# A helical minibinder on the surface of Tse2

The surface covered by the binder was a long strip of a bacterial Tse2 ADP-ribosyltransferase toxin domain-containing protein. It ran from strands and loops bearing arginines and aromatic rings, past a loop tryptophan, to a short helix near the target's N-terminus. The 68-residue binder laid its first helix along this strip, and its second helix touched the margin.

Target sequence: MEPITLKDVFISMGELERYFDGVVPVNLWRGMNKKRNSALFDLIEHPFKMSSGKVRKPDLTIENGWVRVKHWPRGISTFDKPGIPSGKDWVHYKIPAGTRLPAGLAIVQDSYNESFGATHYTIAPAYDMPIANFRLLLASFAAEIERMAK

Starting binder sequence: QEEELSDDDIEQKAEDDQEMEDFKRLIKKYTKKLKNSNSEEEKERIKSFLKDIKEEFSKFLLELEASQ

All structures and effects on binding described here were computed, not measured in a laboratory. Each trial made several replacements in the best design so far, called the template, and was compared with it. The share of any single replacement could therefore only be inferred.

## The centre of the interface and its flanks

Trial 1 made Q12→S/Q18→H. Binder Q12 had lain against the target's R56 and K57 and hydrogen-bonded to the nearby backbone, while Q18 had touched target D110 and hydrogen-bonded to H120. The predicted interface was about as stable as before, and the template was unchanged. Serine rested on target M50, and histidine still met D110 and H120. The hydrogen bonds of both glutamines disappeared, so they seemed dispensable or were offset by the new packing.

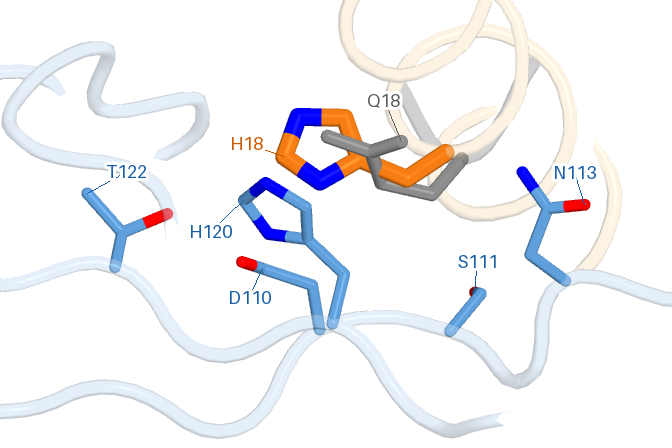
Q18→H near target D110 and H120, with the old side chain gray, the new one orange and target residues blue. Here and below, any dashes link polar atoms that lie close in one sampled model; some don't hold up in repeat predictions, and the text doesn't count them.

Trial 2 introduced Y30→E/F49→Y. Binder Y30 had rested on target M13 and hydrogen-bonded to the backbone of S12 and M13, and binder F49 had touched S12. In the model, the pair appeared to compromise binding and was discarded. The variant could not be placed reliably, leaving no new contacts to interpret. A negative charge may have been unwelcome beside the target's backbone carbonyls, or the added hydroxyl may have fitted poorly.

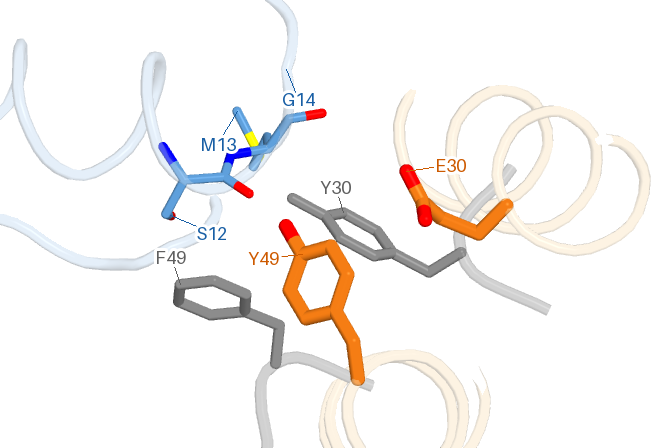
F49→Y and Y30→E beside target S12, M13 and G14.

Trial 3 combined A14→V/D17→S/K59→E. Binder A14 had sat against target F79 and F116, D17 had grazed N113 and S115, and K59 had no lasting contact. In terms of predicted binding, this was an improvement, and the variant became the template. Valine reached target I84 and P85 as well as both phenylalanines, serine hydrogen-bonded to N113, and E59 stayed clear of the target. Better filling of a hydrophobic hollow was a likely contributor, perhaps helped by the new polar contact.

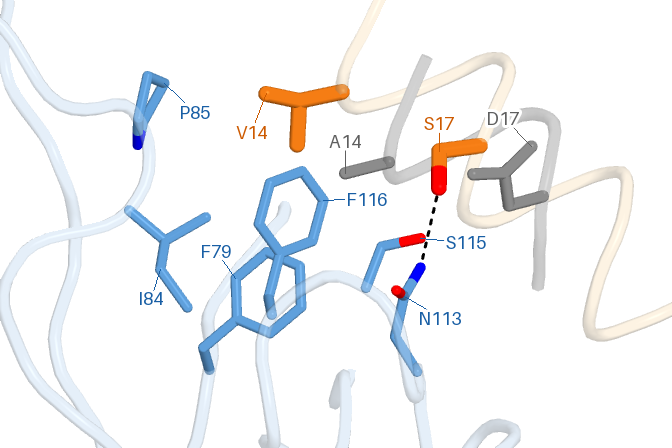
A14→V and D17→S among target F79, I84, P85, N113 and F116.

Trial 4 made S6→G/E21→K. Binder S6 had only brushed target S51, whereas E21 had lain against N113 and hydrogen-bonded through its backbone to S111. The modelled complex formed much less readily, and the template was retained. No dependable binding arrangement emerged. Charge reversal at position 21 could have been responsible, as could a glycine loosening the start of the helix.

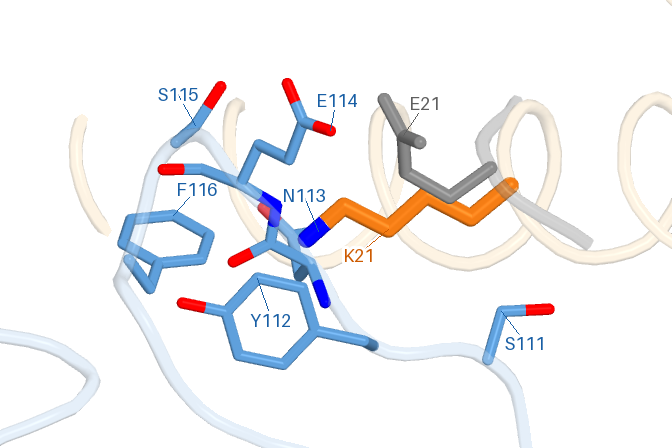
E21→K, laid onto the template's pose, near target S111, Y112 and N113.

Trial 5 tested S17→I/F23→R/R25→F. Binder S17 had hydrogen-bonded to target N113, and F23 had rested on W72. Binder R25 had formed a salt bridge with the target's E15 and a hydrogen bond with S111. The predicted interface was less stable, so none of these replacements was kept. Isoleucine reached target F116, but arginine scarcely met W72, and phenylalanine merely leaned on S111. Exchanging the aromatic and charged roles of positions 23 and 25 probably deprived each of a suitable partner.

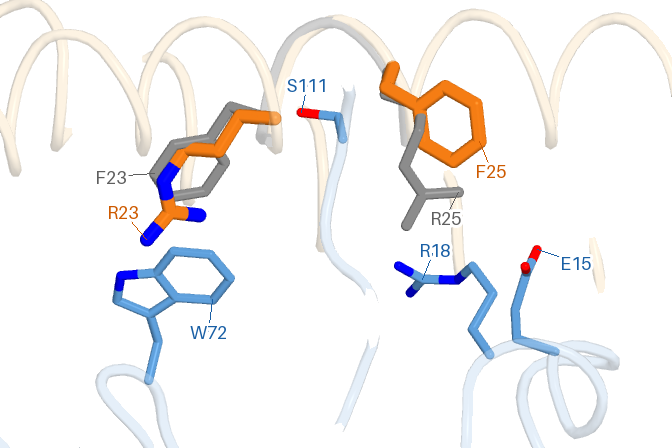
R25→F and F23→R with target E15, R18, W72 and S111.

Trial 6 made E11→K/V14→L/E21→D. Binder E11 had paired with target R36 and R56 and lain against W90, V14 had occupied the hydrophobic hollow, and E21 had touched S111 and N113. Together the replacements appeared to compromise modelled binding severely, and they were dropped. Lysine faced the like charges of target R30 and R56, leucine no longer touched I84, and aspartate hardly reached the surface. Turning attraction into repulsion among the arginines was the most evident explanation, though not the only possible one.

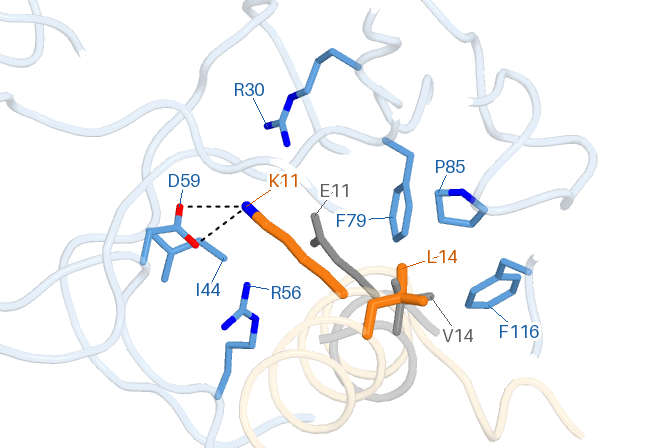
E11→K and V14→L near target R30, R56, F79, P85 and F116.

## The early turns of the first helix

Trial 7 introduced D8→Y/S17→H. Binder D8 had formed a salt bridge with target R36 and touched F48 and M50, while S17 had hydrogen-bonded to N113. For predicted binding this was neither a gain nor a loss, and the template stood. Tyrosine spread across target R36, I44, F48, M50 and R56, and histidine settled on F116. The broader packing may have compensated for the two polar interactions given up.

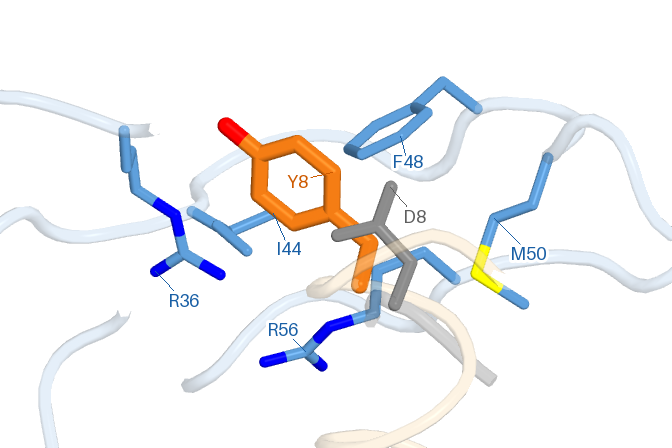
D8→Y against target R36, I44, F48, M50 and R56.

Trial 8 made E11→M/D22→P. Binder E11 had bridged target R36 and R56, and D22 had hydrogen-bonded to both the side chain and backbone of S111. The complex was predicted to form far less readily, and the variant was set aside. Its position on the target was too uncertain for contacts to be assigned. Methionine could not supply the charge pairing, and a proline in mid-helix would be expected to disrupt the backbone, so either might have sufficed.

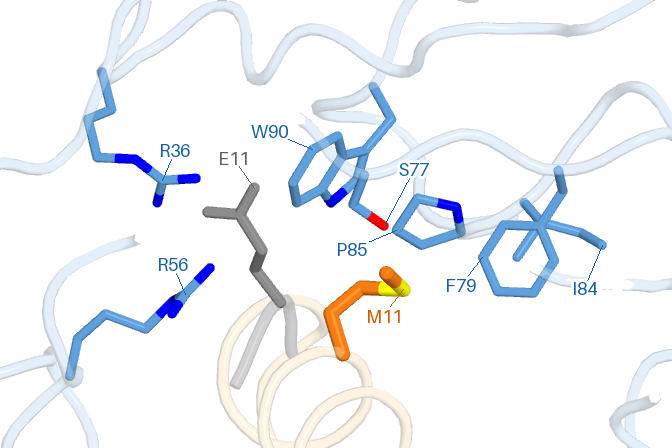
E11→M near target R36, R56, F79 and W90.

Trial 9 tested D7→N/E15→R. Binder D7 had hydrogen-bonded to target N33 while lying near the like charge of D89, and binder E15 had made only glancing contact with R56 and S77. The computed stability of the interface was essentially unchanged, and the template remained. Asparagine hydrogen-bonded to target N33, D89 and W90. Arginine paired with D59 and bonded to the backbone of G75, but also approached the positive R56. The contacts did not clearly explain why so many additions brought no gain.

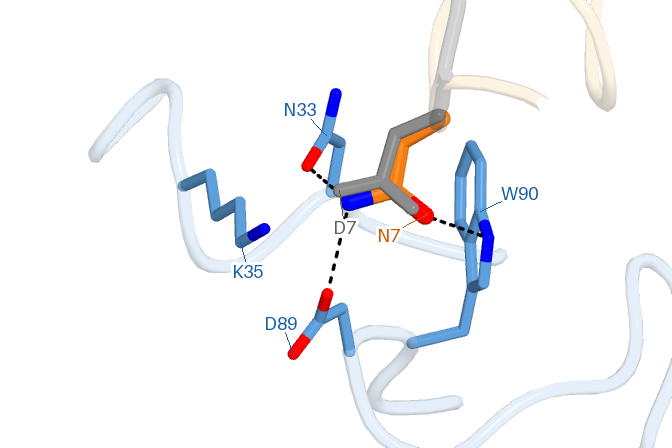
D7→N beside target N33, D89 and W90.

## The target's short helix and the W72 loop

Trial 10 made Y30→Q/K33→R. Binder Y30 had hydrogen-bonded to the backbone of target M13, while K33 had no persistent partner. The pair appeared to boost binding in the model and was carried forward. Glutamine preserved the bond to M13, and arginine lay against that residue while bonding to the backbone of both S12 and M13. A guanidinium group offers several hydrogen-bond donors, which probably suited the exposed carbonyls there.

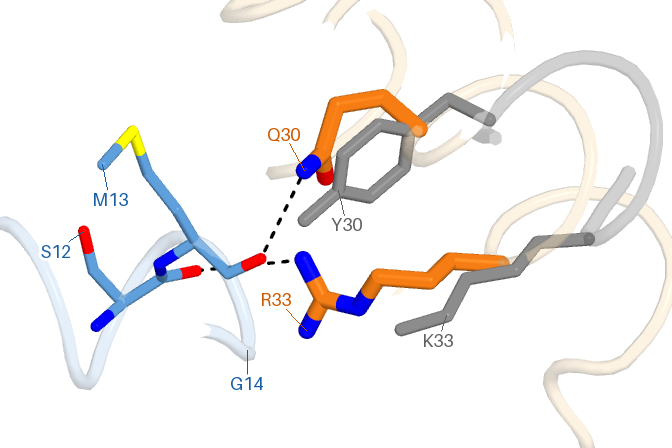
K33→R and Y30→Q at target S12, M13 and G14.

Trial 11 reversed two charges with E15→K/E19→R. In the current template, binder E15 had paired with target R56 but lain near the negative D59, and E19 had paired with K57. Predicted binding improved, and both replacements entered the template. Lysine formed a salt bridge with D59 and lay along R56 despite their shared charge, while arginine rested on target W72, plausibly through a cation–π interaction. Since a positive residue at position 15 had brought no net gain in trial 9, the contact with W72 may have been important.

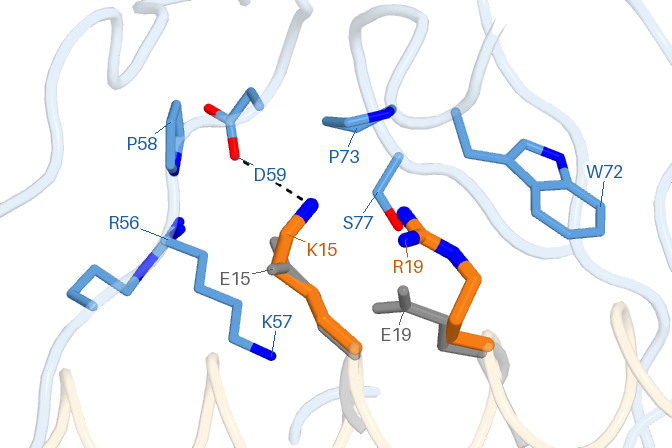
E15→K and E19→R among target R56, K57, D59 and W72.

Trial 12 introduced E2→T/R33→F. Binder E2 had made no regular contact, whereas R33 had touched target M13 and G14 and bonded to the backbone of S12 and M13. The modelled complex formed less readily, and the template was kept. Threonine also stayed off the target, and phenylalanine touched only G14. The loss probably arose at position 33, where an aromatic ring could not donate the hydrogen bonds.

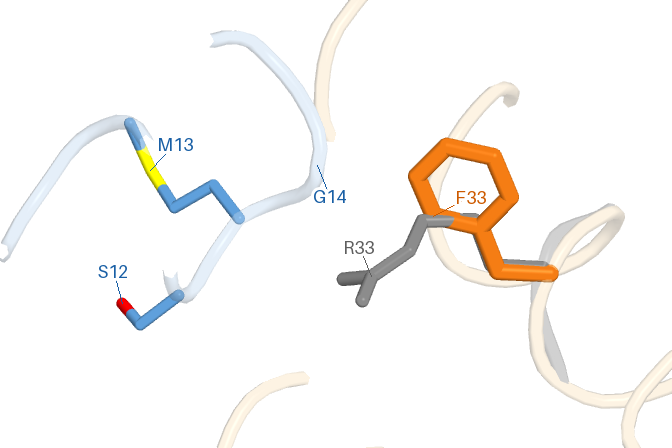
R33→F next to target S12, M13 and G14.

Trial 13 made K15→W/F23→D. Binder K15 had paired with target D59 and lain along R56, and F23 had rested on W72. The interface was predicted to be less stable, and the variant was not adopted. The new tryptophan reached target R56 and W72, but aspartate had no consistent partner. The added bulk apparently did not make up for losing both a salt bridge and an aromatic contact.

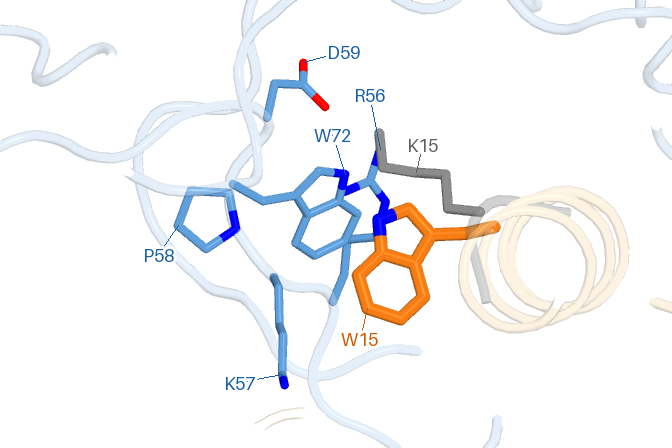
K15→W near target R56, D59 and W72.

## Charged and nonpolar sites along the first helix

Trial 14 tested E11→A/S17→P. Binder E11 had paired with target R36 and R56 and touched W90, while S17 had hydrogen-bonded to N113 and touched F116. The replacements appeared to weaken modelled binding greatly and were rejected. Alanine scarcely reached R56 or W90, and proline only grazed N113. The result fitted a need for glutamate at position 11, although a helix-breaking proline again confounded the reading.

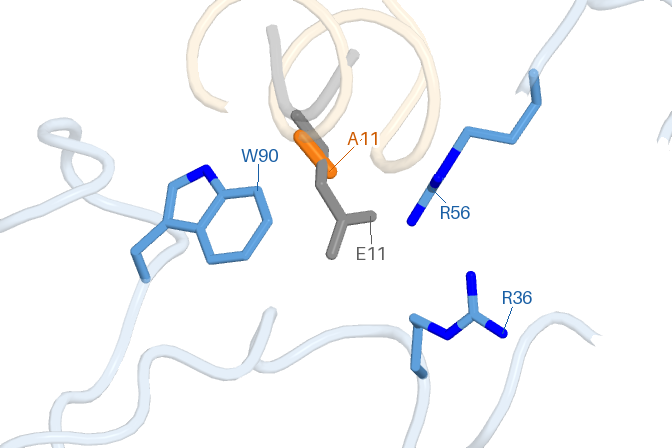
E11→A facing target R36, R56 and W90.

Trial 15 made D8→I/D16→T. Binder D8 had lain against target F48 and M50, and D16 had just brushed K57. In terms of predicted binding, this was a large step backward, and the template stood. Isoleucine touched target R36 and M50 but not F48, and threonine lost touch with the surface. Tyrosine had been tolerated at position 8, so lost charge alone was an unlikely cause. Two β-branched residues may have strained the helix, but the contacts did not account for the size of the effect.

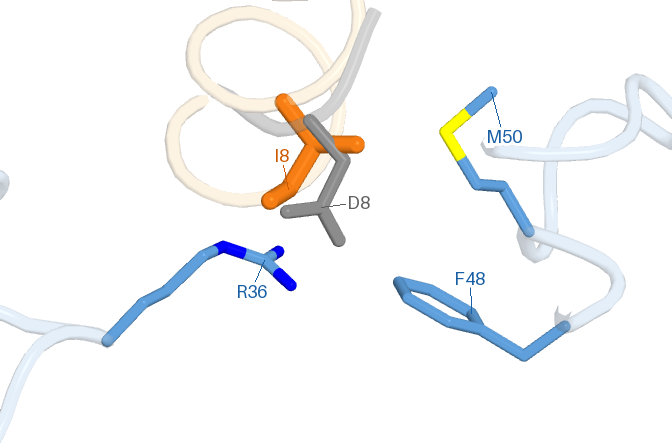
D8→I beside target R36, F48 and M50.

Trial 16 introduced D9→Y/L26→Y. Binder D9 had touched target M50 and hydrogen-bonded to S52, and L26 had sat between M13 and W72. The complex was predicted to form much less readily, so neither replacement was retained. Y9 found no lasting partner, and Y26 met the target's E15 in place of the two hydrophobic residues. Both rings were probably too large for sites that had suited compact side chains.

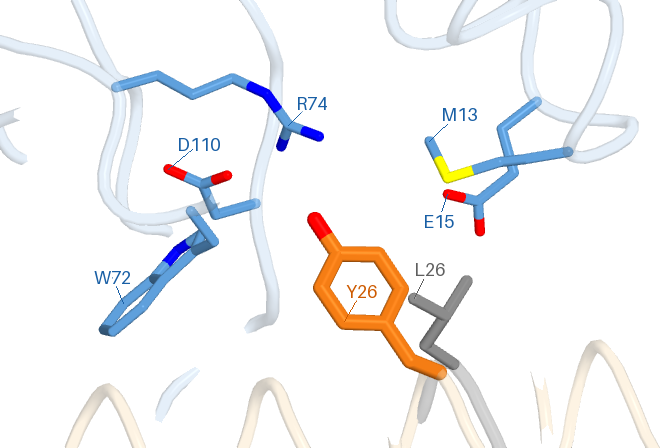
L26→Y near target M13, E15 and W72.

Trial 17 combined K15→R/E21→D/F23→H. Binder K15 had paired with target D59, E21 had met S111 and N113, and F23 had rested on W72. The computed interface was far less stable, and the template was unchanged. Arginine kept the salt bridge and histidine still touched W72, while aspartate left N113 and bonded to the backbone of target E114. These modest shifts explained little. Arginine had been tolerated in trial 9, which cast more suspicion on the shorter acid and the more polar ring.

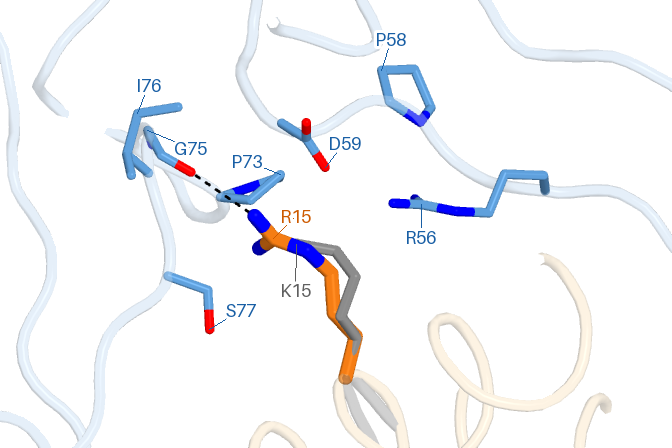
K15→R with target R56, D59 and G75.

Trial 18 restored two starting residues through K15→E/R33→K. Binder K15 had paired with target D59, and R33 had bonded to the backbone of S12 and M13. The reversion appeared to compromise modelled binding and was discarded. Glutamate faced the like charge of D59, and lysine only skimmed M13 and G14. A positive charge alone thus seemed insufficient at position 33, although the repulsion at position 15 could also have contributed.

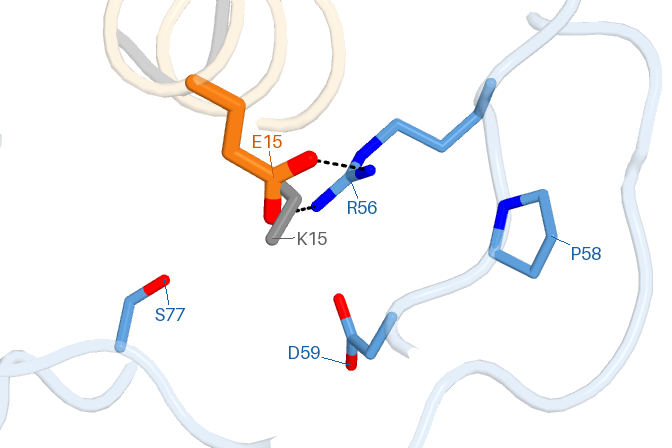
K15→E near target R56, D59 and S77.

Trial 19 made D7→P/I53→L. Binder D7 had hydrogen-bonded to target N33 and paired with K35 while lying near the negative D89, and I53 had no stable contact. Predicted binding improved, and the variant became the template. Proline nestled against target N33, R36 and W90, binder I10 gained contacts with P85 and W90, and leucine just grazed W72. Proline is well tolerated in the first turn of a helix, where it may have stiffened the backbone while presenting a nonpolar ring to the tryptophan.

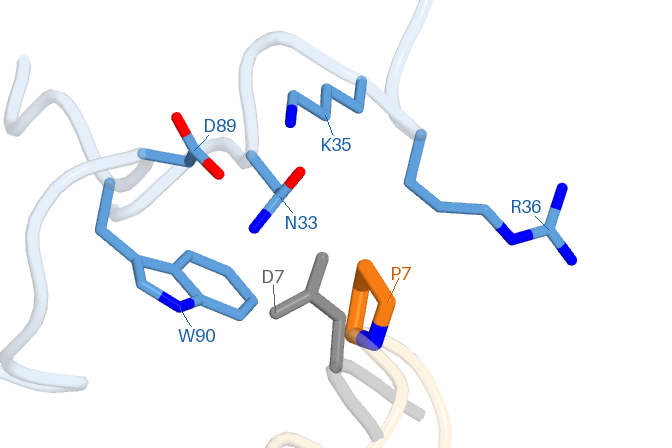
D7→P among target N33, R36, D89 and W90.

## The assembled interface

The variant from trial 19 was the best overall, with a confidently modelled interface and predicted binding far better than at the start. It carried D7→P/A14→V/E15→K/D17→S/E19→R/Y30→Q/K33→R/I53→L/K59→E.

Final binder sequence: QEEELSPDDIEQKVKDSQRMEDFKRLIKKQTKRLKNSNSEEEKERIKSFLKDLKEEFSEFLLELEASQ

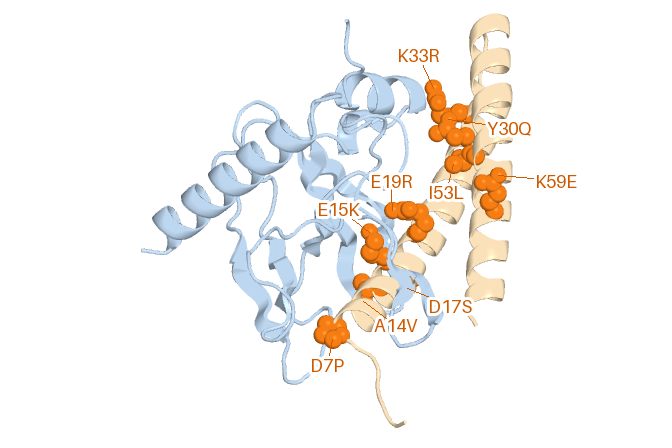
The final complex, with the target pale blue, the binder pale orange and side chains that differ from the start shown as orange spheres.

The predictions favored one long helix carrying most of the interface. Its early turns were best served by proline at position 7 against target W90, glutamate at 11 beside R56, and valine at 14 in the hollow of F79, P85 and F116. Position 8 accepted aspartate or tyrosine, and positions 12 and 18 tolerated other polar residues.

In the middle, the favored binder residues were lysine at 15 for target D59, serine at 17 and glutamate at 21 for N113, and aspartate at 22 for S111. Target W72 was covered by binder R19, F23 and L26, while binder R25 paired with the target's E15. At the far end, glutamine at 30 and arginine at 33 donated hydrogen bonds to the backbone around target M13.

The predictions argued against replacing E11, E21, F23 or R33, since every variant that did so lost ground. They also disfavored proline within the body of the helix, the β-branched pair at 8 and 16, and the tyrosine pair at 9 and 26. Because replacements always came in groups, these preferences applied more firmly to the combinations than to any single residue.